# Refining a nanobody against an AraC-type arabinose-binding domain

The target is an AraC-type arabinose-binding/dimerisation domain-containing protein from Mycolicibacterium sp. P9-22: MKFVELPRGVLDGDDHGSRHVTMLQLARLDATEDLRVHIAWCGPDSVVGRHPAGAHQLFAVVSGSGWVADSAGQPIPIAEGQAVVWNPGEVHESGSEVGMIVAIVASATPIVD

The starting binder is a nanobody (VHH): EVQLVESGGGLVQAGGSLRLSCAASGFILSLAITTWYRQAPGKEREWVAAILILGRTFYADSVKGRFTISRDNSKNTVYLQMNSLKPEDTAVYYCNVKYPPRSSELTSYWGQGTQVTVSS

Backbone model:
Amino acid sequence: MKFVELPRGVLDGDDHGSRHVTMLQLARLDATEDLRVHIAWCGPDSVVGRHPAGAHQLFAVVSGSGWVADSAGQPIPIAEGQAVVWNPGEVHESGSEVGMIVAIVASATPIVD
Amino acid sequence: EVQLVESGGGLVQAGGSLRLSCAASGFILSLAITTWYRQAPGKEREWVAAILILGRTFYADSVKGRFTISRDNSKNTVYLQMNSLKPEDTAVYYCNVKYPPRSSELTSYWGQGTQVTVSS
């Protein structure tokens, strides 16, 4: 389990007249044939039960806060603007006491940020 | 000033019990994840039990059913009740506090540790 911080960009003052826009960059992929993207709405006291990752998986907190655990089972806090990357076969669990919104990117090829 | 002070360690015979305390000053434990770790001589530090912001608890497999983590918010203190102690539980026990991150870096604080010795 590797913690990463999601890069942020401000679009204000770009060549397109953007204003009041901040972008959170989830993932950058060079080439892949099997890419899936999901949004998870995790309610209060939520758990995504312990299981192995089926692919390279980015788990990015877009709003709120929660926890993630690897095969050792220790809960580590995670919050908005952070993500974890799991490799195929890594056993993991996640959840939130207060609720969070998570973007999930699953890829057959390694995820870079 | 921010401090974490562990107490309650000592020498106990196998099968006995101890209660460790982690008292915090300068920050609020109910806004953080508090984790007990232990380190035996010659071994890596390992996590033991954790309590989350709203009180959900987690335990390492080696202590599940024997140890109980709890928090008293009025005293800003986290406890570890250790029952059915084994010689393998002999270690220095550390309290660790992790706040939810506000930026790229996880803010984490450690106490100085308390020795637990379980004799055969």
């Amino acid at each position: 389990m590797k913690f990463v911080e999601l890069p942020r960009g401000v679009l204000d003052g770009d060549d397109h007249g953007s204003r009041h826009v901040t972008m959170l960059q989830l993932a950058r992929l060079d080439a892949t044939e099997d890419l899936r993207v999901h949004i998870a709405w995790c309610g209060p006291d939520s758990v995504v039960g312990r299981h192995p990752a089926g692919a390279h998986q980015l788990f990015a907190v877009v709003s709120g806060s929660g926890w993630v655990a690897d095969s050792a089972g220790q809960p580590i806090p995670i919050a908005e603007g952070q993500a974890v990357v799991w490799n195929p076969g890594e056993v993991h669990e996640s959840g939130s006491e207060v609720g969070m919104i998570v973007a999930i990117v699953a890829s057959a090829t390694p995820i870079v940020d | 000033e921010v401090q974490l002070v562990e107490s309650g360690g000592g020498l106990v015979q196998a099968g006995g019990s101890l209660r460790l305390s982690c008292a915090a000053s300068g920050f609020i434990l109910s806004l953080a994840i508090t984790t007990w770790y232990r380190q035996a001589p010659g071994k890596e530090r390992e996590w033991v039990a954790a309590i989350l912001i709203l009180g959900r608890t987690f335990y390492a497999d080696s202590v599940k059913g024997r140890f109980t983590i709890s928090r008293d918010n009025s005293k800003n203190t986290v406890y570890l009740q250790m029952n059915s102690l084994k010689p393998e539980d002999t270690a220095v026990y550390y309290c660790n506090v992790k706040y939810p991150p506000r930026s790229s870096e996880l803010t984490s604080y450690w106490g100085q540790g308390t020795q637990v010795t379980v004799s055969s």

The site centers on the target's Trp67 and the loop and strand running from Ala72 to Gln82, together with a loop bearing Glu97 and Val98. The nanobody meets it with its complementarity-determining regions (CDRs) and framework residues Tyr37 and Trp47. Numbering is sequential along each chain and follows no antibody scheme.

All structures and outcomes here are computed, and none is measured in the laboratory. Each round makes one or more replacements in the best design so far, called the reference.

## CDR2 at the Glu97 loop and Trp67

Round 1. In silico, L54Y should lower affinity for the target. Like leucine, tyrosine at this CDR2 position lies against the target's Glu97 and Val98 and hydrogen-bonds to Glu97 through its backbone. Elsewhere, binder Trp47 loses its packing against target Ala72. The ring may shift the fit, but the local contacts do not explain the decline. Leu54 stays.

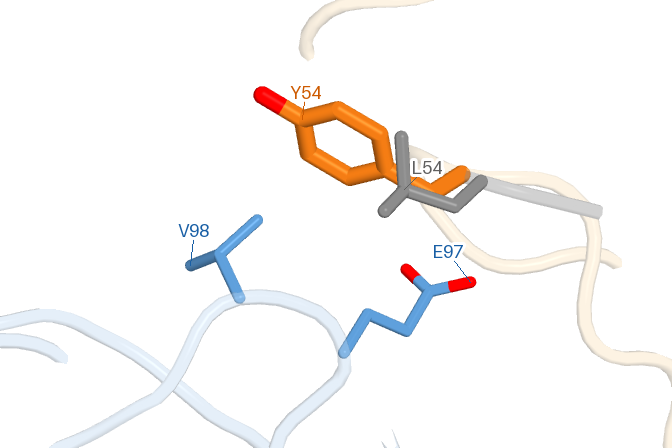
L54Y beside target Glu97 and Val98, with the old side chain gray, the new one orange and target residues blue. In every panel, a dashed line is a polar contact in that particular model; some don't hold up in repeat predictions, and the text doesn't count them.

Round 2. In the F58Y variant, predicted binding is far weaker than in the reference. Phe58 of CDR2 rests on the target's Trp67 and Pro75, whereas the variant cannot be placed reliably on the target. Tyrosine adds only a hydroxyl, which may be costly to accommodate against these largely nonpolar rings. Phe58 stays.

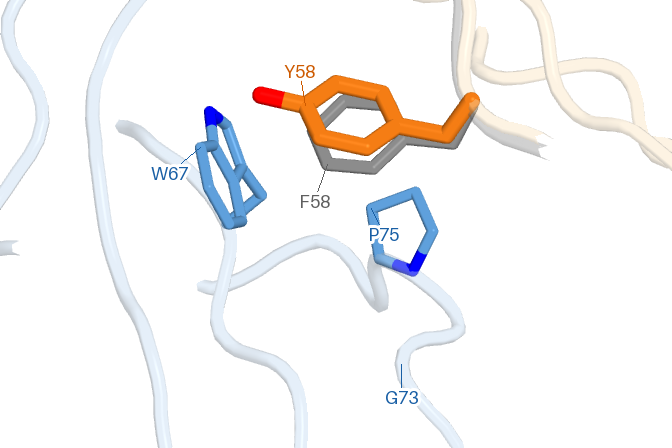
F58Y with target Trp67, Gly73 and Pro75.

## CDR3 and CDR2 around the Pro77 strand

Round 3. The short version for L106I: binding is predicted to improve. Leu106 of CDR3 only grazes the target's Ile76 and Pro77, while isoleucine packs against target Phe3. Binder Lys98 also gains contact with target Ile76, although binder Pro101 gives up its packing on Pro77. Moving the side chain's branch nearer the backbone seems to give a better hydrophobic fit. L106I joins the reference.

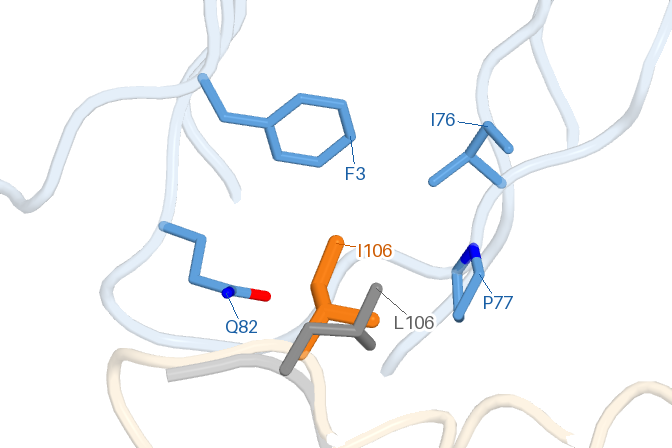
L106I with target Phe3, Ile76, Pro77 and Gln82.

Round 4. Taken as a whole, the variant with L54M, F58I, K98W and P100D is expected to bind far less tightly than the reference. In the reference's CDR2, Leu54 touches target Glu97 and Val98, and Phe58 touches Trp67 and Pro75. In its CDR3, Lys98 lies along target Ile76 and Pro77, and Pro100 also meets Pro77. The variant has no dependable binding geometry. Reshaping so much packing at once may be too disruptive, but no single replacement can be blamed, and none is kept.

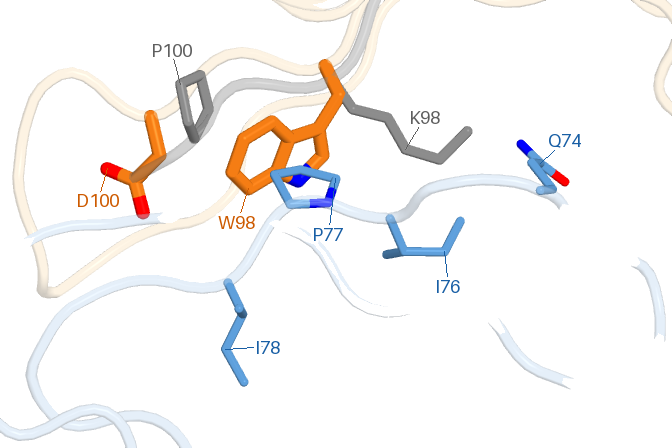
K98W and P100D, with the variant laid onto the earlier design's pose, near target Gln74, Ile76, Pro77 and Ile78.

## The hydrophobic side chains of CDR2

Round 5. In silico, L54F should sharply lower affinity for the target. Phenylalanine preserves leucine's packing on target Glu97 and Val98 and the backbone hydrogen bond, but the binder's nearby Arg56 no longer packs against Glu97. As with tyrosine, a rigid ring may sit less comfortably here than leucine, though the contacts hardly account for so large a drop. Leu54 is retained.

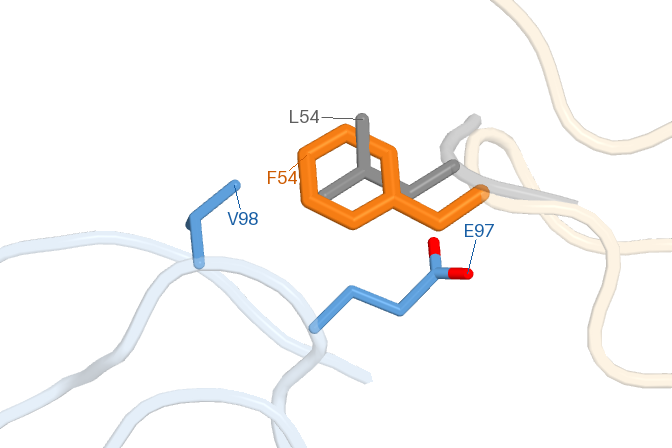
L54F with target Glu97 and Val98.

Round 6. In the L52R variant, the modelled association is far weaker than in the reference. Leu52 of CDR2 nestles among the target's Trp67, Pro75 and Glu97, and with arginine no trustworthy complex emerges. A nearby glutamate might seem to invite a positive charge, but a long, charged side chain probably fits poorly against the tryptophan and proline. Leu52 stays.

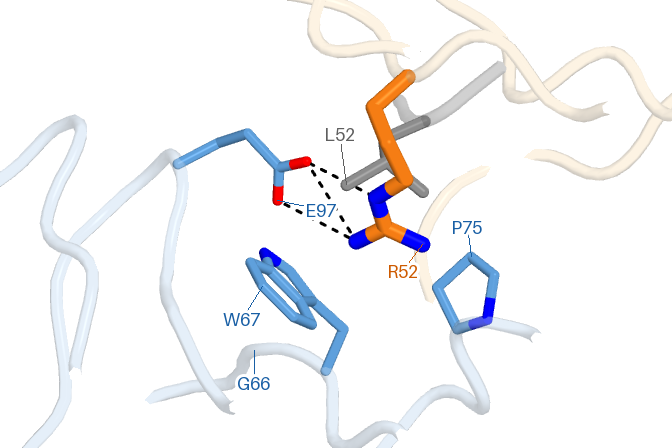
L52R with target Gly66, Trp67, Pro75 and Glu97.

Round 7. The short version for L54Y, now in the presence of Ile106: binding is predicted to worsen. The contacts with target Glu97 and Val98 again survive, and this time binder Lys98 loses its packing on target Ile76. The same outcome in both backgrounds supports a preference for leucine over an aromatic ring. The reference is unchanged.

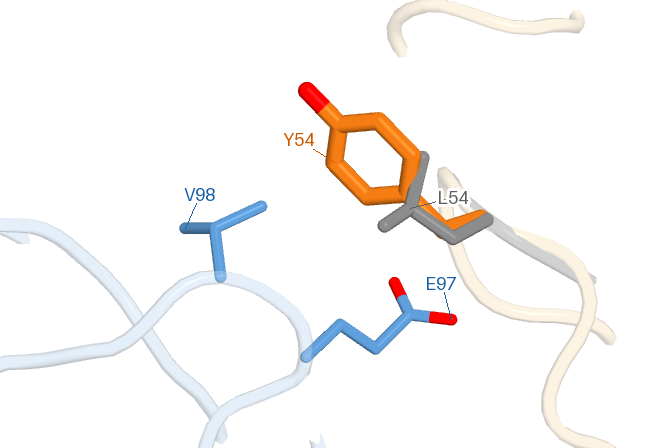
L54Y next to target Glu97 and Val98.

Round 8. Taken alone, the F58L variant is expected to bind much less tightly than the reference. Leucine still reaches the target's Trp67 and Pro75, and binder Ile33 even gains contact with Pro75. Touching the same partners need not mean fitting them equally well: a flat aromatic ring probably complements tryptophan and proline better than a smaller, branched chain does. Phe58 stays.

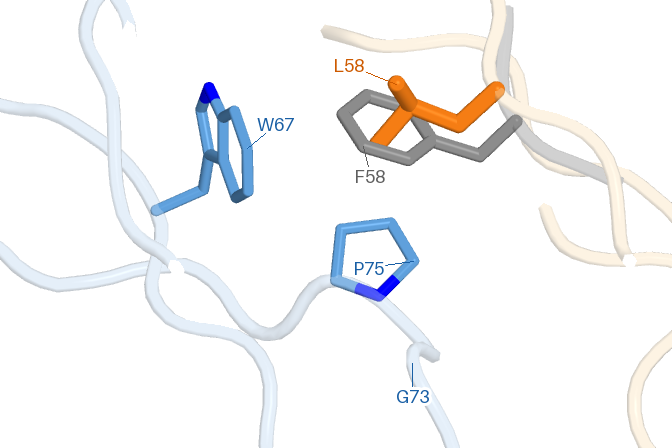
F58L with target Trp67, Gly73 and Pro75.

## CDR3 along Pro77 to Gln82

Round 9. In silico, P100A should raise affinity for the target. Alanine keeps proline's contact with target Pro77, while a salt bridge between binder Arg56 and target Asp45 disappears, so the contacts do not explain the gain. Proline restricts the backbone, and removing it may let CDR3 settle more favorably. P100A joins L106I in the reference.

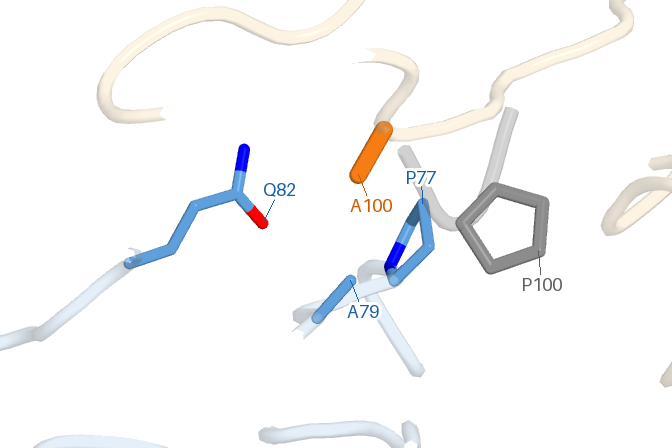
P100A, with the old binder laid onto the new pose, near target Pro77, Ala79 and Gln82.

Round 10. In the S103Y variant, predicted binding is about as strong as in the reference. Ser103 of CDR3 merely brushes target Gly81. Tyrosine lies against the target's Arg8, Glu80 and Gly81, and hydrogen-bonds with Glu80, including backbone to backbone. The cost of stripping water from this charged patch may offset the added contacts. The replacement is not adopted in this round.

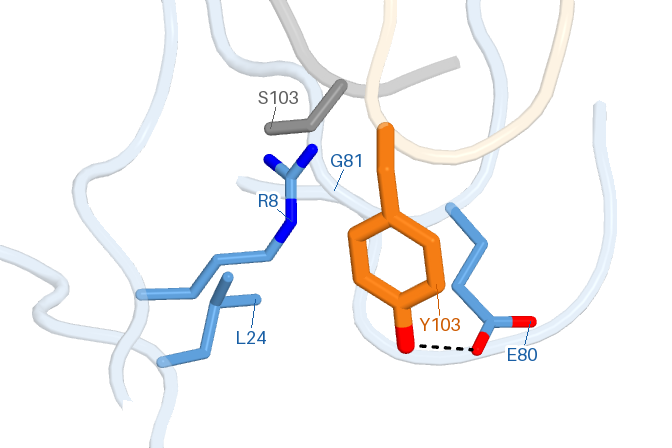
S103Y, with the old binder laid onto the new pose, near target Arg8, Leu24, Glu80 and Gly81.

## The charged edge of CDR2

Round 11. The short version for R56A: weaker binding is expected. Binder Arg56 packs against target Glu97 and hydrogen-bonds to it through the backbone, but also sits near the like-charged target Arg19. Alanine removes that potential repulsion and keeps both kinds of contact with Glu97. Arginine's larger surface, or its charge near the acidic Asp45 and Glu97, presumably outweighs the repulsion. Arg56 stays.

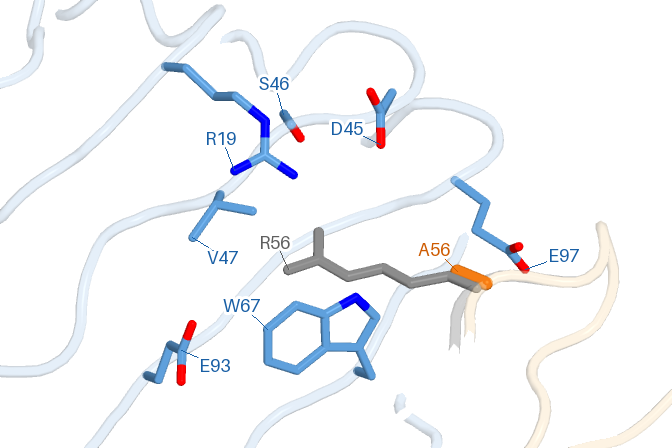
R56A with target residues including Arg19, Asp45, Trp67 and Glu97.

## CDR1 and CDR3 across the central strands

Round 12. Taken as a whole, the variant with I33F, Y99K, S103Y and S104G is predicted to bind more tightly than the reference. In CDR1, Ile33 touches target Pro75 and Pro77, and phenylalanine extends that coverage to Trp67 and Ile76. In CDR3, Lys99 only skims target Pro77, as tyrosine does, and Tyr103 repeats its contacts from round 10. Gly104 turns serine's faint contact with target Gln82 into a backbone hydrogen bond, perhaps because glycine permits more backbone conformations.

The broader aromatic packing and the new hydrogen bond are plausible contributors, but neither is isolated. Only S103Y has been tried alone, with little effect. All four replacements enter the reference.

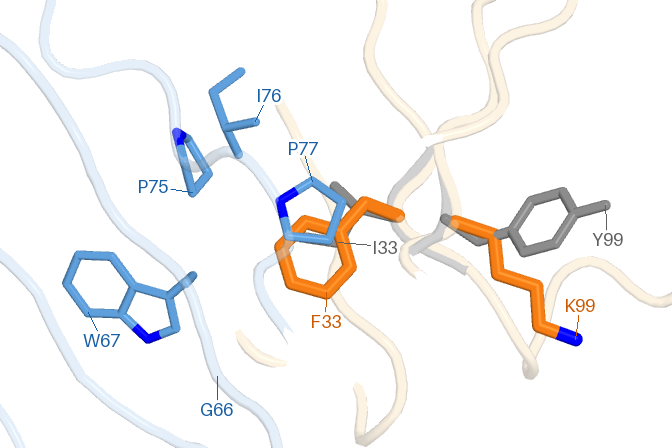
I33F and Y99K, with the old binder laid onto the new pose, near target Gly66, Trp67, Pro75, Ile76 and Pro77.

Round 13. In silico, P101V should leave affinity about unchanged. Proline and valine at this CDR3 position both make only glancing contact with target Ala79 and Gln82, although binder Ala100 gains packing on Ala79. The side chain appears too peripheral in this reference for the exchange to matter. Pro101 stays.

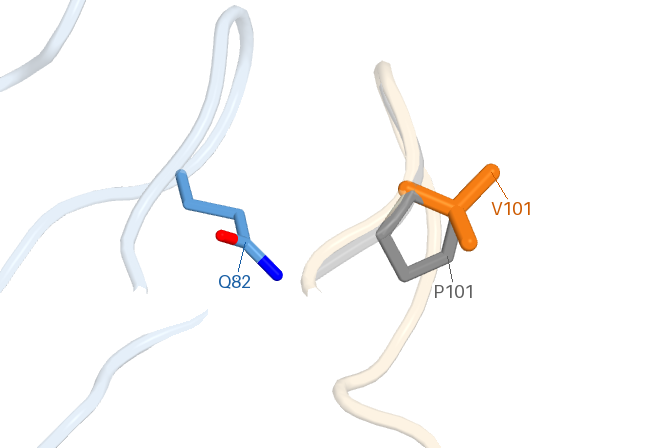
P101V with target Gln82.

## CDR2 at Pro75 and Glu97

Round 14. In the A50F variant, computed binding is far weaker than in the reference. The methyl group of Ala50, in CDR2, sits directly against target Pro75, and the variant finds no convincing docked arrangement. Binder Phe33, Trp47, Leu52 and Phe58 already surround that proline, so there is probably no room for another ring. Ala50 stays.

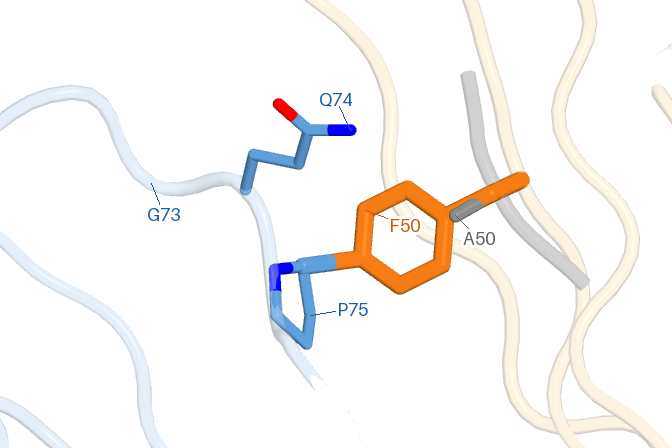
A50F with target Gly73, Gln74 and Pro75.

Round 15. The short version for I53P: little change in binding is predicted. Binder Ile53 makes a backbone hydrogen bond to target Glu97, whereas proline, which has no amide hydrogen, scarcely reaches it. The neighboring backbone at binder positions 54 to 56 may be enough to hold the glutamate. Ile53 is retained.

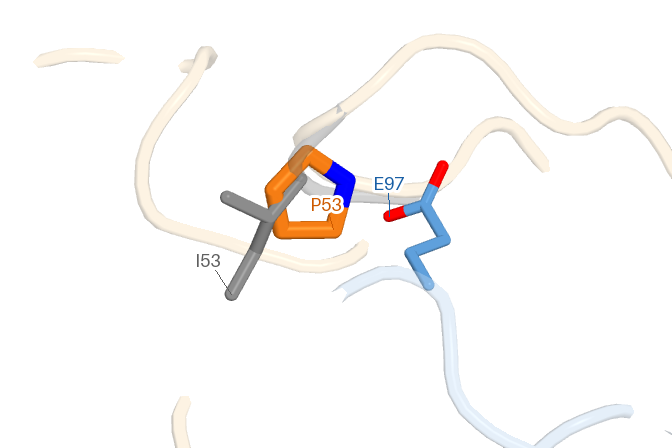
I53P with target Glu97.

## The flank of CDR3

Round 16. Taken alone, the T107L variant is expected to bind about as tightly as the reference. Neither residue at this CDR3 position keeps a consistent contact with the target, so the added hydrophobic surface probably has nothing to lie against. Thr107 stays.

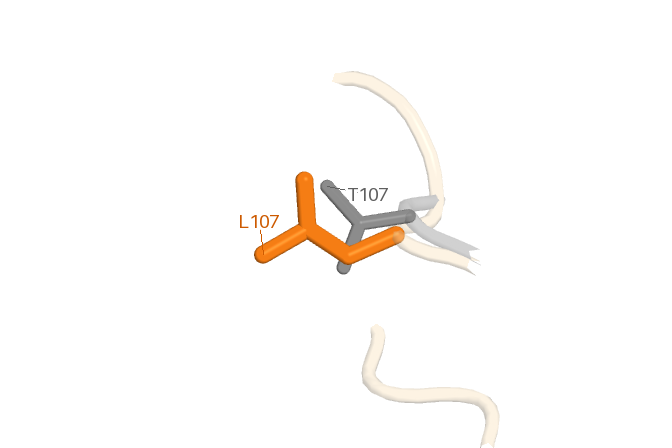
T107L, with no target residue close enough to be drawn.

## The whole interface

The best design comes from round 12 and carries I33F, Y99K, P100A, S103Y, S104G and L106I. It is predicted to bind far better than the starting nanobody, and its interface is modelled with confidence.

Its sequence is: EVQLVESGGGLVQAGGSLRLSCAASGFILSLAFTTWYRQAPGKEREWVAAILILGRTFYADSVKGRFTISRDNSKNTVYLQMNSLKPEDTAVYYCNVKKAPRYGEITSYWGQGTQVTVSS

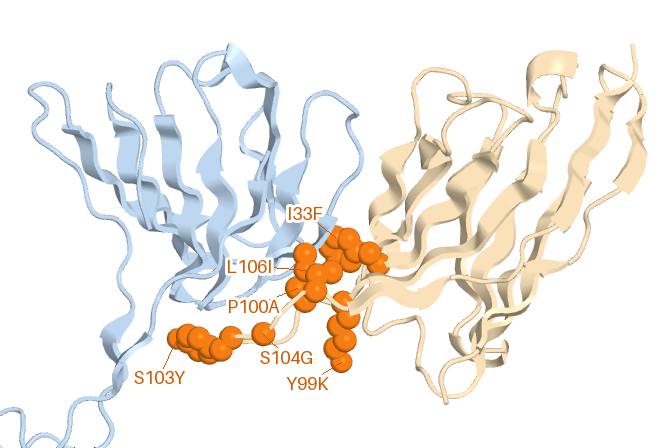
The final complex, with the target pale blue, the binder pale orange and the side chains that differ from the start as orange spheres.

The predictions favor a closely fitted, nonpolar cluster over the target's Trp67 and Pro75, with a small Ala50, an aliphatic Leu52 and an aromatic Phe58. Phe33 extends this cluster, though its support comes only from a combined change. Alongside it, framework Tyr37 and Trp47, which are never varied, hydrogen-bond to target Gln74 and the Ala72 backbone, respectively.

At target Glu97, the favored arrangement is a set of hydrogen bonds from the CDR2 backbone, with leucine at position 54 and arginine at 56. That arginine regains its salt bridge with target Asp45 in the final model. In CDR3, the predictions favor alanine at 100 and isoleucine at 106, the latter against target Phe3. Lys98 lies along target Ile76 and Pro77, while Arg102, Tyr103 and Gly104 supply polar contacts to Glu80 and Gln82, although none of these has a demonstrated individual benefit.

The predictions argue against bulk at binder position 50, a long charged side chain at 52, aromatic rings at 54, truncation at 56, and either adding a hydroxyl or removing the ring at 58. They show little to gain from the replacements tried at 53, 101 and 107. Overall, they favor preserving CDR2 and refining the fit of the loops around it.